# Mutating a minibinder against an Hfq-related protein

The target was an Hfq-related domain-containing protein from Armatimonadota.

Target sequence: MDLMPDLNRRGVSTPEERISSREVELIKFRDGRTNLQVKLLSGEEFIGAIRWYDDRAIRLVQDDRSEVTIYLNAVAYYRSLPNAV

Starting minibinder: NPLRLSEDDVDLIASVALNLAYNLGVKSISKREVSELRRALRRSSDPAAVVVRFVRRVLRRDRRENGAAGSFSEEEIAAAIEEYLKVVEEILQ

Predicted complex (target, then binder):
């Protein structure tokens, strides 16, 4: 590898964005510390904010400060909740 | 109109559809594809059918762009769709 990535390429757009919709949404939730409801296919539910994520999992911090790692392939849906008072 | 989905239901069902597609190996879904899904959900009397069509269309597009290596079988795809549609049914109740 003798080439550095060209990081100054910007404004180049196609009819479709290159960033996936899931990653864009997860970035917004993490950076915004959004309170999320995460519903699993098992019916189990977790509520918290994203501490980190990768292509396989999210890590939630719950209101009691406990953390849980949730594999994305177990998730049915997630949505934002109103923040507490 | 009481026969239309609320915006909250559209959001939940869209999240189900997106998670299903990604979990079936789709690498990316464009903003246009998400907008089309949400519009179809808002106009449909059959949200489950909308989800199935969306996931299969996005899978087909993704395989065309990224190849089929490591792809799920049709049997596996159908089983995953069936499992996620149970959640759609729960949302609609």
């Amino acid at each position: 590898m003798d080439l550095m990535p060209d990081l100054n390429r910007r404004g180049v757009s196609t009819p479709e964005e290159r960033i996936s919709s899931r990653e864009v949404e997860l970035i917004k939730f993490r950076d915004g510390r959004t309170n999320l409801q995460v519903k699993l296919l098992s019916g189990e539910e977790f509520i918290g904010a994203i501490r980190w994520y990768d292509d396989r999992a999210i890590r939630l911090v719950q209101d009691d400060r406990s953390e849980v790692t949730i594999y994305l392939n177990a998730v049915a849906y997630y949505r934002s909740l109103p923040n507490a008072v | 109109n009481p026969l239309r989905l609320s915006e909250d239901d559209v959001d939940l069902i869209a999240s189900v559809a997106l998670n299903l597609a990604y979990n079936l190996g789709v690498k990316s879904i464009s903003k246009r594809e998400v907008s089309e899904l949400r519009r179809a959900l808002r106009r449909s009397s059959d949200p489950a059918a909308v989800v199935v069509r969306f996931v299969r269309r996005v899978l087909r597009r993704d395989r065309r762009e990224n190849g089929a290596a490591g792809s799920f079988s049709e049997e596996e795809i159908a089983a995953a769709i069936e499992e996620y549609l149970k959640v759609v049914e729960e949302i609609l109740q």

All structures and effects on binding described here were computed, not measured.

## S15N

The S15N candidate was predicted to gain affinity and became the working design. In the binder's first helix, Asn15 packed against target Tyr77 and hydrogen-bonded to the Tyr78 backbone, just as serine had. The longer amide may have fitted better, but the contacts alone did not explain the gain.

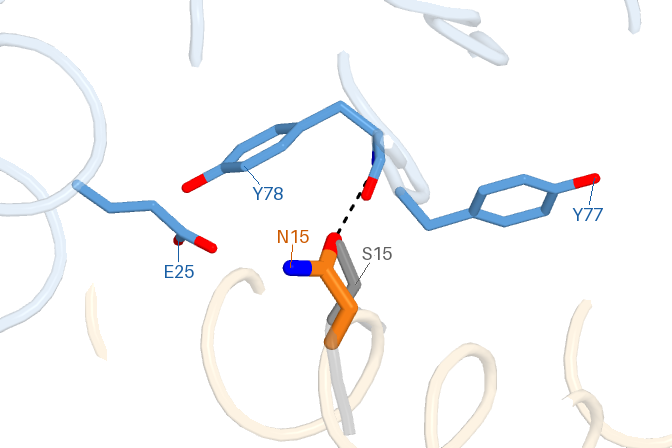
S15N beside target Glu25, Tyr77 and Tyr78, with the old side chain gray, the new one orange and target residues blue. Throughout, dashed lines are the polar contacts of just the one model drawn; only those that persist from model to model count as bonds in the text.

## Y22D+Y84I

This candidate was expected to bind far more weakly than the working design. Binder Tyr22 had lain against target Ser21 and Arg22, hydrogen-bonding to the latter's backbone; aspartate touched only Arg22, forming a salt bridge. In the fourth helix, binder Tyr84 had packed against target Leu41 and hydrogen-bonded to the Val75 backbone, whereas isoleucine merely grazed Leu41 and Ala76. Losing either ring could have caused the drop.

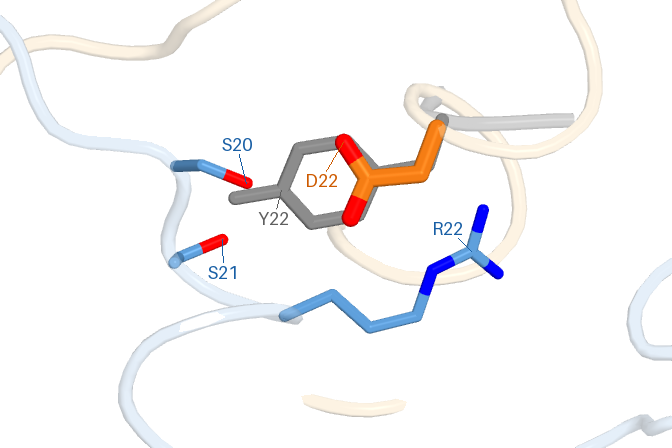
Y22D with target Ser20, Ser21 and Arg22.

## R32W

The modelled interaction was essentially unaffected by R32W. Neither arginine nor tryptophan at this second-helix position made steady contact with the target, so the mutation was left behind.

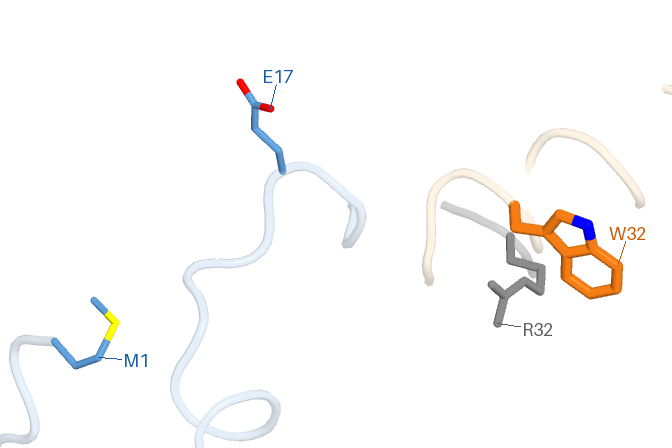
R32W with target Met1 and Glu17.

## L12A+Y84Q

L12A+Y84Q raised a flag for a large predicted affinity loss, and the binder could no longer be placed reliably. Its Leu12 had rested on target Tyr77 and Arg79, and alanine offered much less hydrophobic surface. Glutamine at 84 could still form hydrogen bonds but had no ring to lay against target Leu41. The two effects could not be separated.

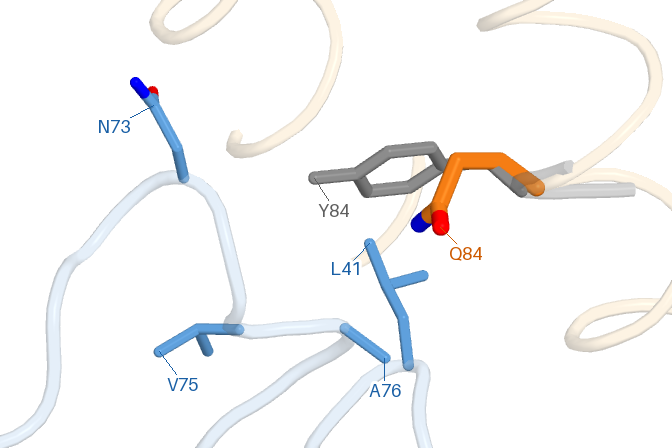
Y84Q, laid onto the earlier design's pose, with target Leu41, Asn73, Val75 and Ala76.

## K86A

The K86A candidate was predicted to keep the working design's affinity and was not adopted. Position 86, in the binder's fourth helix, had no consistent target contact as lysine or alanine. A hydrogen bond appeared between binder Asn19 and target Arg22, without evident benefit.

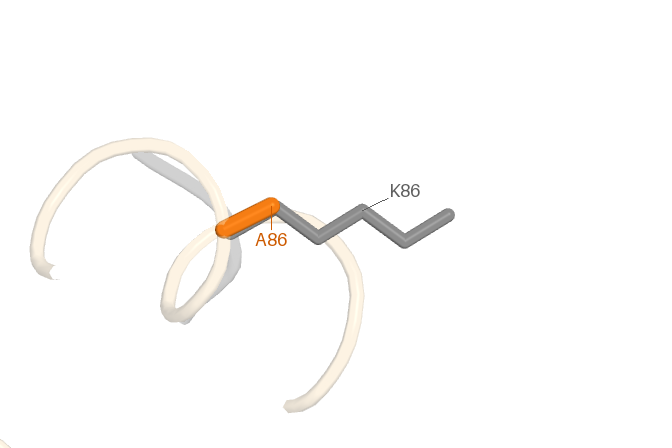
K86A, with no target residue close enough to draw.

## L12F+N15H

Much weaker binding was expected from L12F+N15H, which gave no dependable pose. Binder Leu12 and Asn15, about one helical turn apart, had both leaned on target Tyr77. Two rigid rings may have crowded that surface, or histidine may have disrupted the hydrogen bond to the target's Tyr78 backbone.

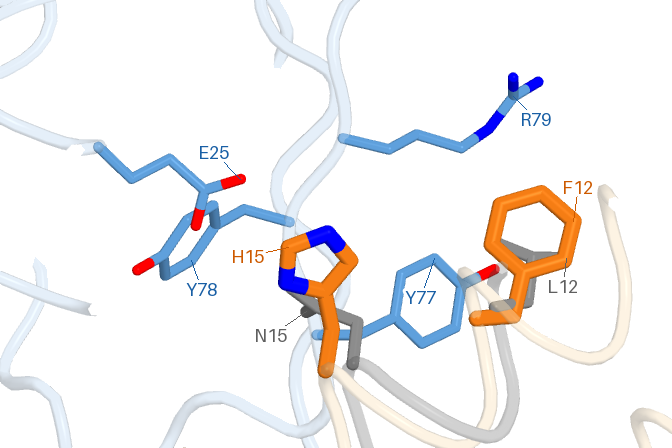
N15H and L12F with target Glu25, Tyr77, Tyr78 and Arg79.

## L12I

The predicted interaction held steady with L12I, and the working design stayed as it was. Isoleucine, matching leucine in size and hydrophobicity, still packed against target Tyr77 and Arg79. Elsewhere, binder Ile91 lost touch with Tyr77, and binder Asn19 hydrogen-bonded to target Arg22.

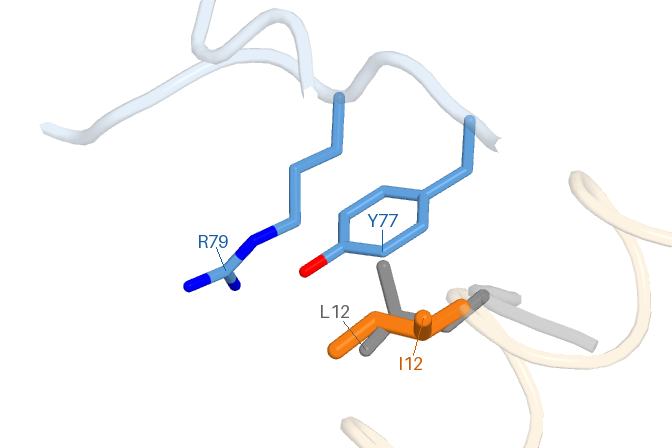
L12I with target Tyr77 and Arg79.

## N15D+R32I

The model flagged a steep loss of affinity for N15D+R32I. Binder Asp15 kept asparagine's contacts with target Tyr77 and Tyr78, and position 32 still had no steady partner. Binder Ser28 and Lys31 even gained packing against target Ile19 and Arg18, respectively. The contacts did not explain the loss, although together the mutations made the binder more negative.

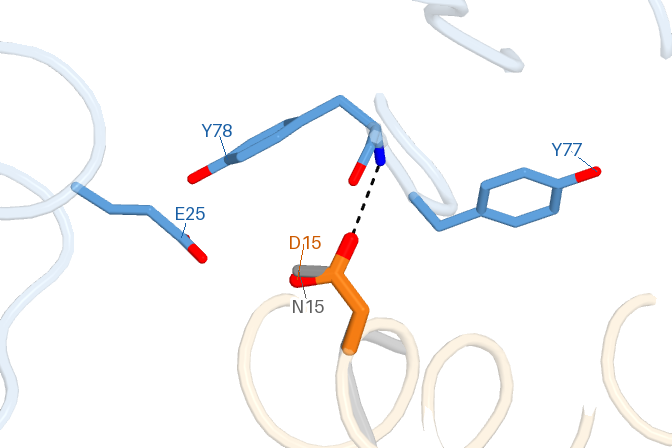
N15D with target Glu25, Tyr77 and Tyr78.

## R56Y+E83L

This candidate was computed to retain about the same affinity and was set aside. Position 56, in the binder's third helix, made no lasting target contact either way. Leu83 packed against target Leu41 as glutamate had, suggesting that glutamate's methylene groups already sufficed. The bond from binder Asn19 to target Arg22 reappeared.

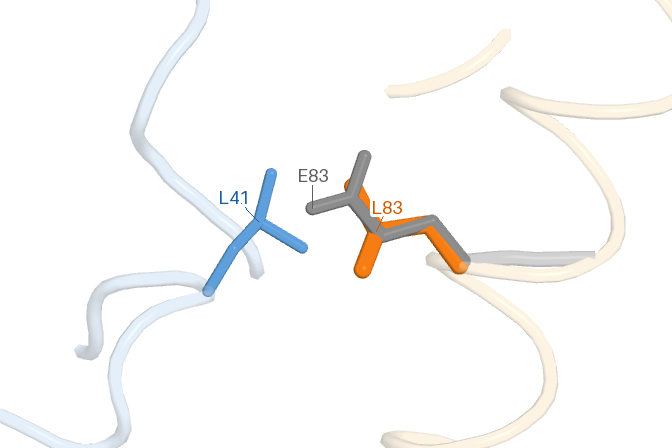
E83L with target Leu41.

## V16T

V16T was expected to bind on par with the working design and was not kept. Binder Val16 had packed against target Tyr77; threonine, similar in shape but more polar, only brushed Ala76 and Tyr77. New contacts from binder Asn19 to target Arg22 and binder Ser28 to target Ile19 may have compensated.

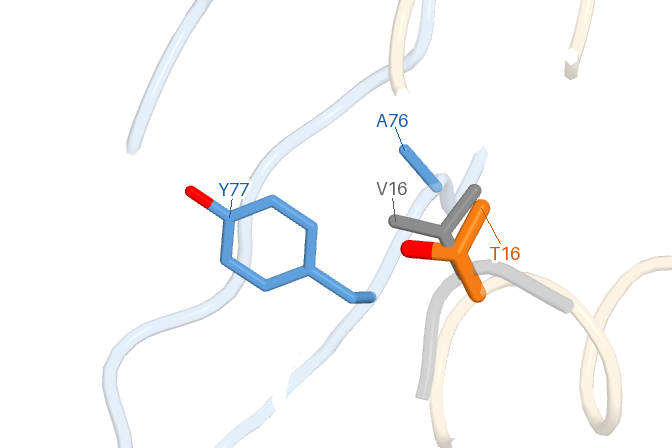
V16T with target Ala76 and Tyr77.

## N19D

The modelled interaction suffered badly with N19D, leaving no trustworthy pose. Binder Asn19, in the first helix, had only lightly touched target Arg22 and the stretch from Val75 to Tyr78. Aspartate has nearly the same shape, so the likely problem was burying a charge or losing the amide's hydrogen-bond donor, despite the arginine nearby.

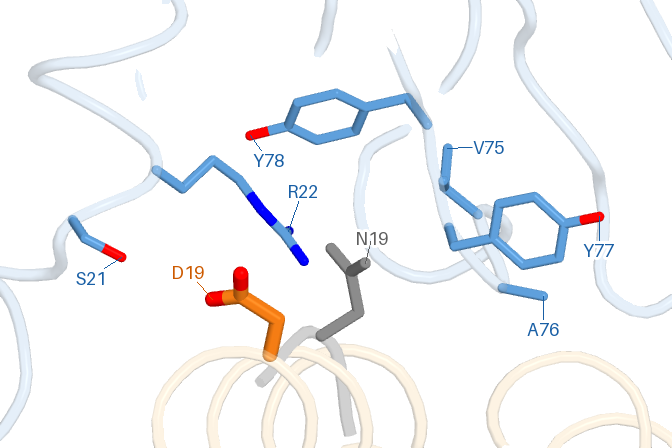
N19D with target Ser21, Arg22 and Val75 through Tyr78.

## R32I

R32I registered as probably neutral for predicted affinity and was not retained. Neither side chain engaged the target steadily, and binder Asn19 again bonded to target Arg22. This pointed to N15D as the main cause of the earlier N15D+R32I loss: position 15 apparently tolerated neutral serine or asparagine much better than a carboxylate.

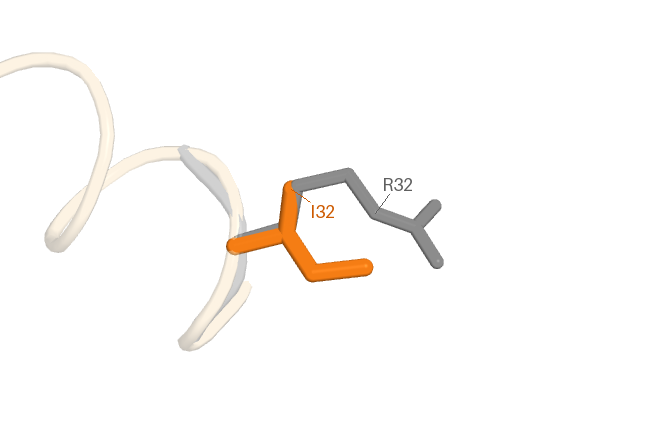
R32I, with the old binder laid onto the new pose and no target residue close enough to draw.

## L12I+K31G

The L12I+K31G candidate was predicted to gain affinity and became the working design, carrying S15N with it. Binder Ile12 preserved the packing on target Tyr77 and Arg79. In the second helix, binder Lys31 had scarcely reached target Glu16, whereas Gly31 formed a backbone-to-backbone hydrogen bond with target Arg18.

Since L12I alone had been neutral, the gain probably came from K31G, whose lack of a side chain may have let the backbones approach. Binder Asp8 also gained a salt bridge to target Arg79, while binder Asn15 and Tyr84 added packing on target Tyr78 and Ala76, respectively. Binder Ile91 lost its contact with target Tyr77.

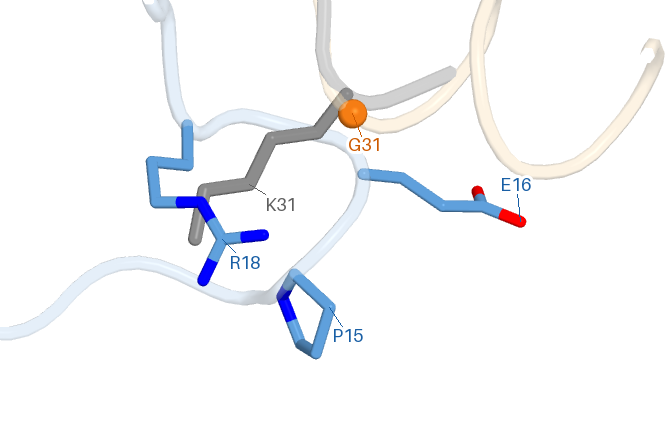
K31G with target Pro15, Glu16 and Arg18.

## D8E+V16T

Binding comparable to the new working design was expected for D8E+V16T, so neither mutation was kept. Binder Glu8, in the first helix, maintained the salt bridge to target Arg79 and added packing against it. Binder Thr16 again traded valine's packing on target Tyr77 for glancing contact with Ala76 and Tyr77.

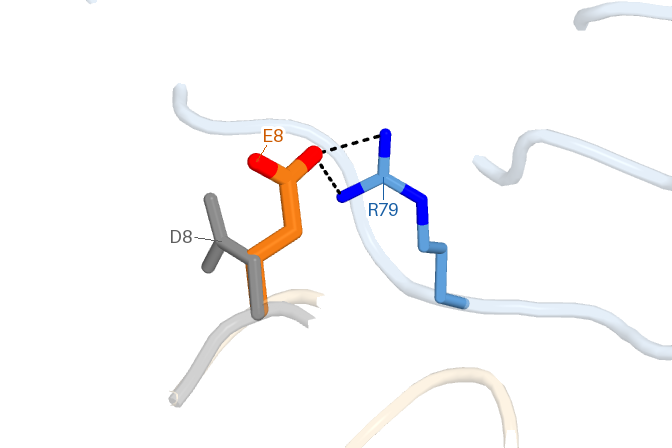
D8E with target Arg79.

## V16Y

The predicted interaction deteriorated sharply with V16Y, and no convincing pose emerged. Binder Val16 had sat against target Tyr77. Given that threonine was tolerated there, tyrosine was probably too bulky for the space.

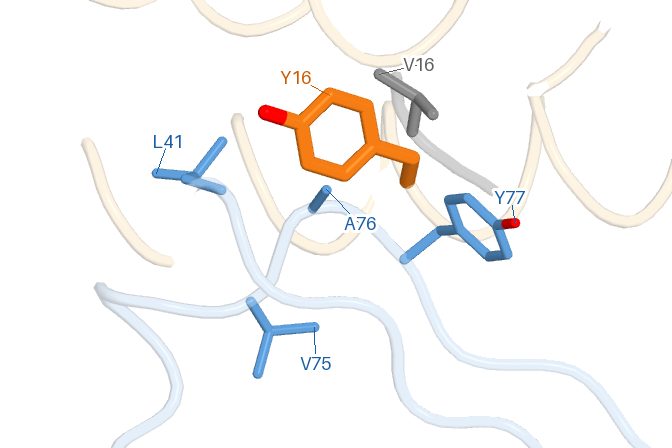
V16Y with target Leu41, Val75, Ala76 and Tyr77.

## D8E+A48K

The model indicated little change in affinity for D8E+A48K, which was not adopted. Binder Glu8 paired with target Arg79 as aspartate had. Position 48, in the binder's third helix, had no steady target contact as alanine or lysine.

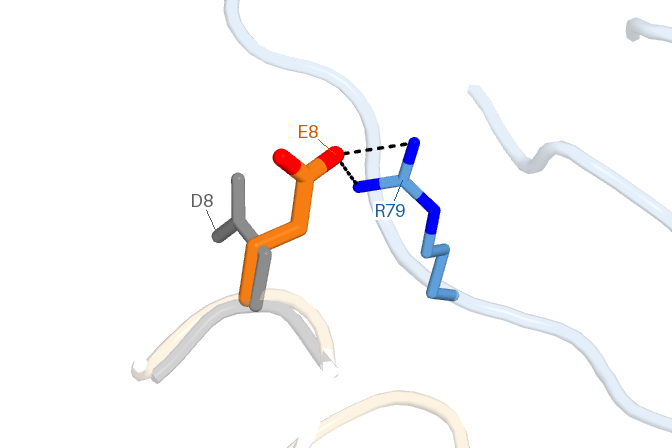
D8E, from D8E+A48K, with target Arg79.

## D8E

Alone, D8E was predicted to preserve affinity, and the working design was unchanged. Either acidic side chain formed the salt bridge to target Arg79, so the extra methylene seemed unimportant.

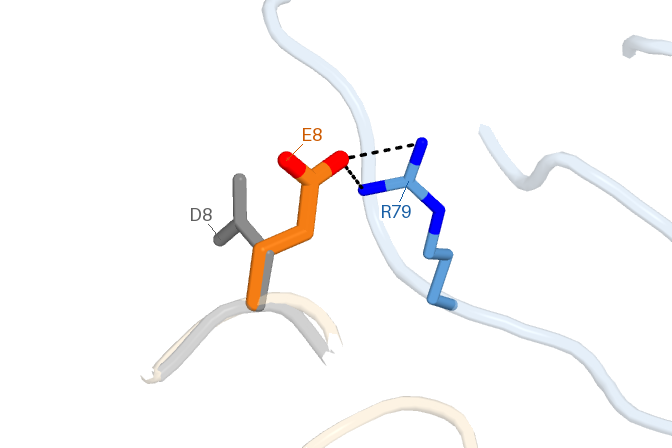
D8E with target Arg79.

## The resulting design and what the target favored

The best design was L12I+S15N+K31G, with a confidently modelled interface and far better predicted binding than the starting minibinder.

Final sequence: NPLRLSEDDVDIIANVALNLAYNLGVKSISGREVSELRRALRRSSDPAAVVVRFVRRVLRRDRRENGAAGSFSEEEIAAAIEEYLKVVEEILQ

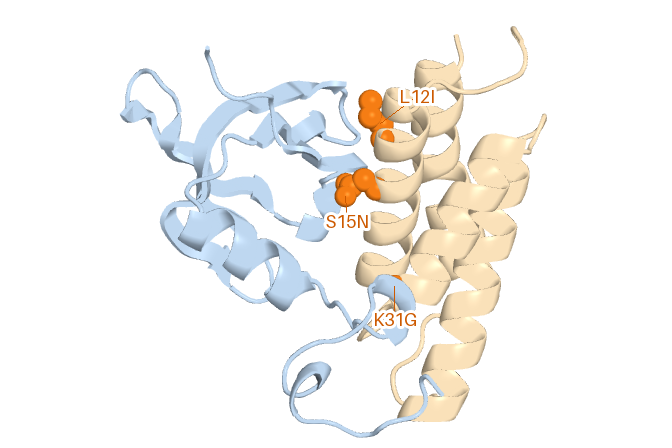
The final complex, with the target pale blue, the binder pale orange and side chains that differ from the start as orange spheres.

The predictions favored a close fit along the target strand from Ala76 to Arg79, centered on Tyr77. On the binder, that meant leucine or isoleucine at 12, asparagine at 15 to bond with the target's Tyr78 backbone, and compact valine or threonine at 16. Either acid at 8 paired with target Arg79.

Around this core, binder Tyr84 and Val87 packed on target Ala76, with Tyr84 and either glutamate or leucine at 83 covering target Leu41. Binder Tyr22 lay against target Ser21 and Arg22, and binder Asn23 hydrogen-bonded to Arg22 and the Leu72 backbone. Both binder tyrosines looked worth keeping, although neither was mutated alone.

At the target's Glu16 to Ser20 segment, the models favored backbone pairing through binder Ile29, Gly31 and Arg32, with glycine apparently making room. Arg32, earlier replaceable, also formed a salt bridge with target Glu16 in the final design.

The predictions argued against aspartate at binder position 19 and probably 15, a bulky ring at 16, and rings at 12 and 15 together. Mutations at 48, 56 and 86, which lacked steady target contacts, offered no predicted gain.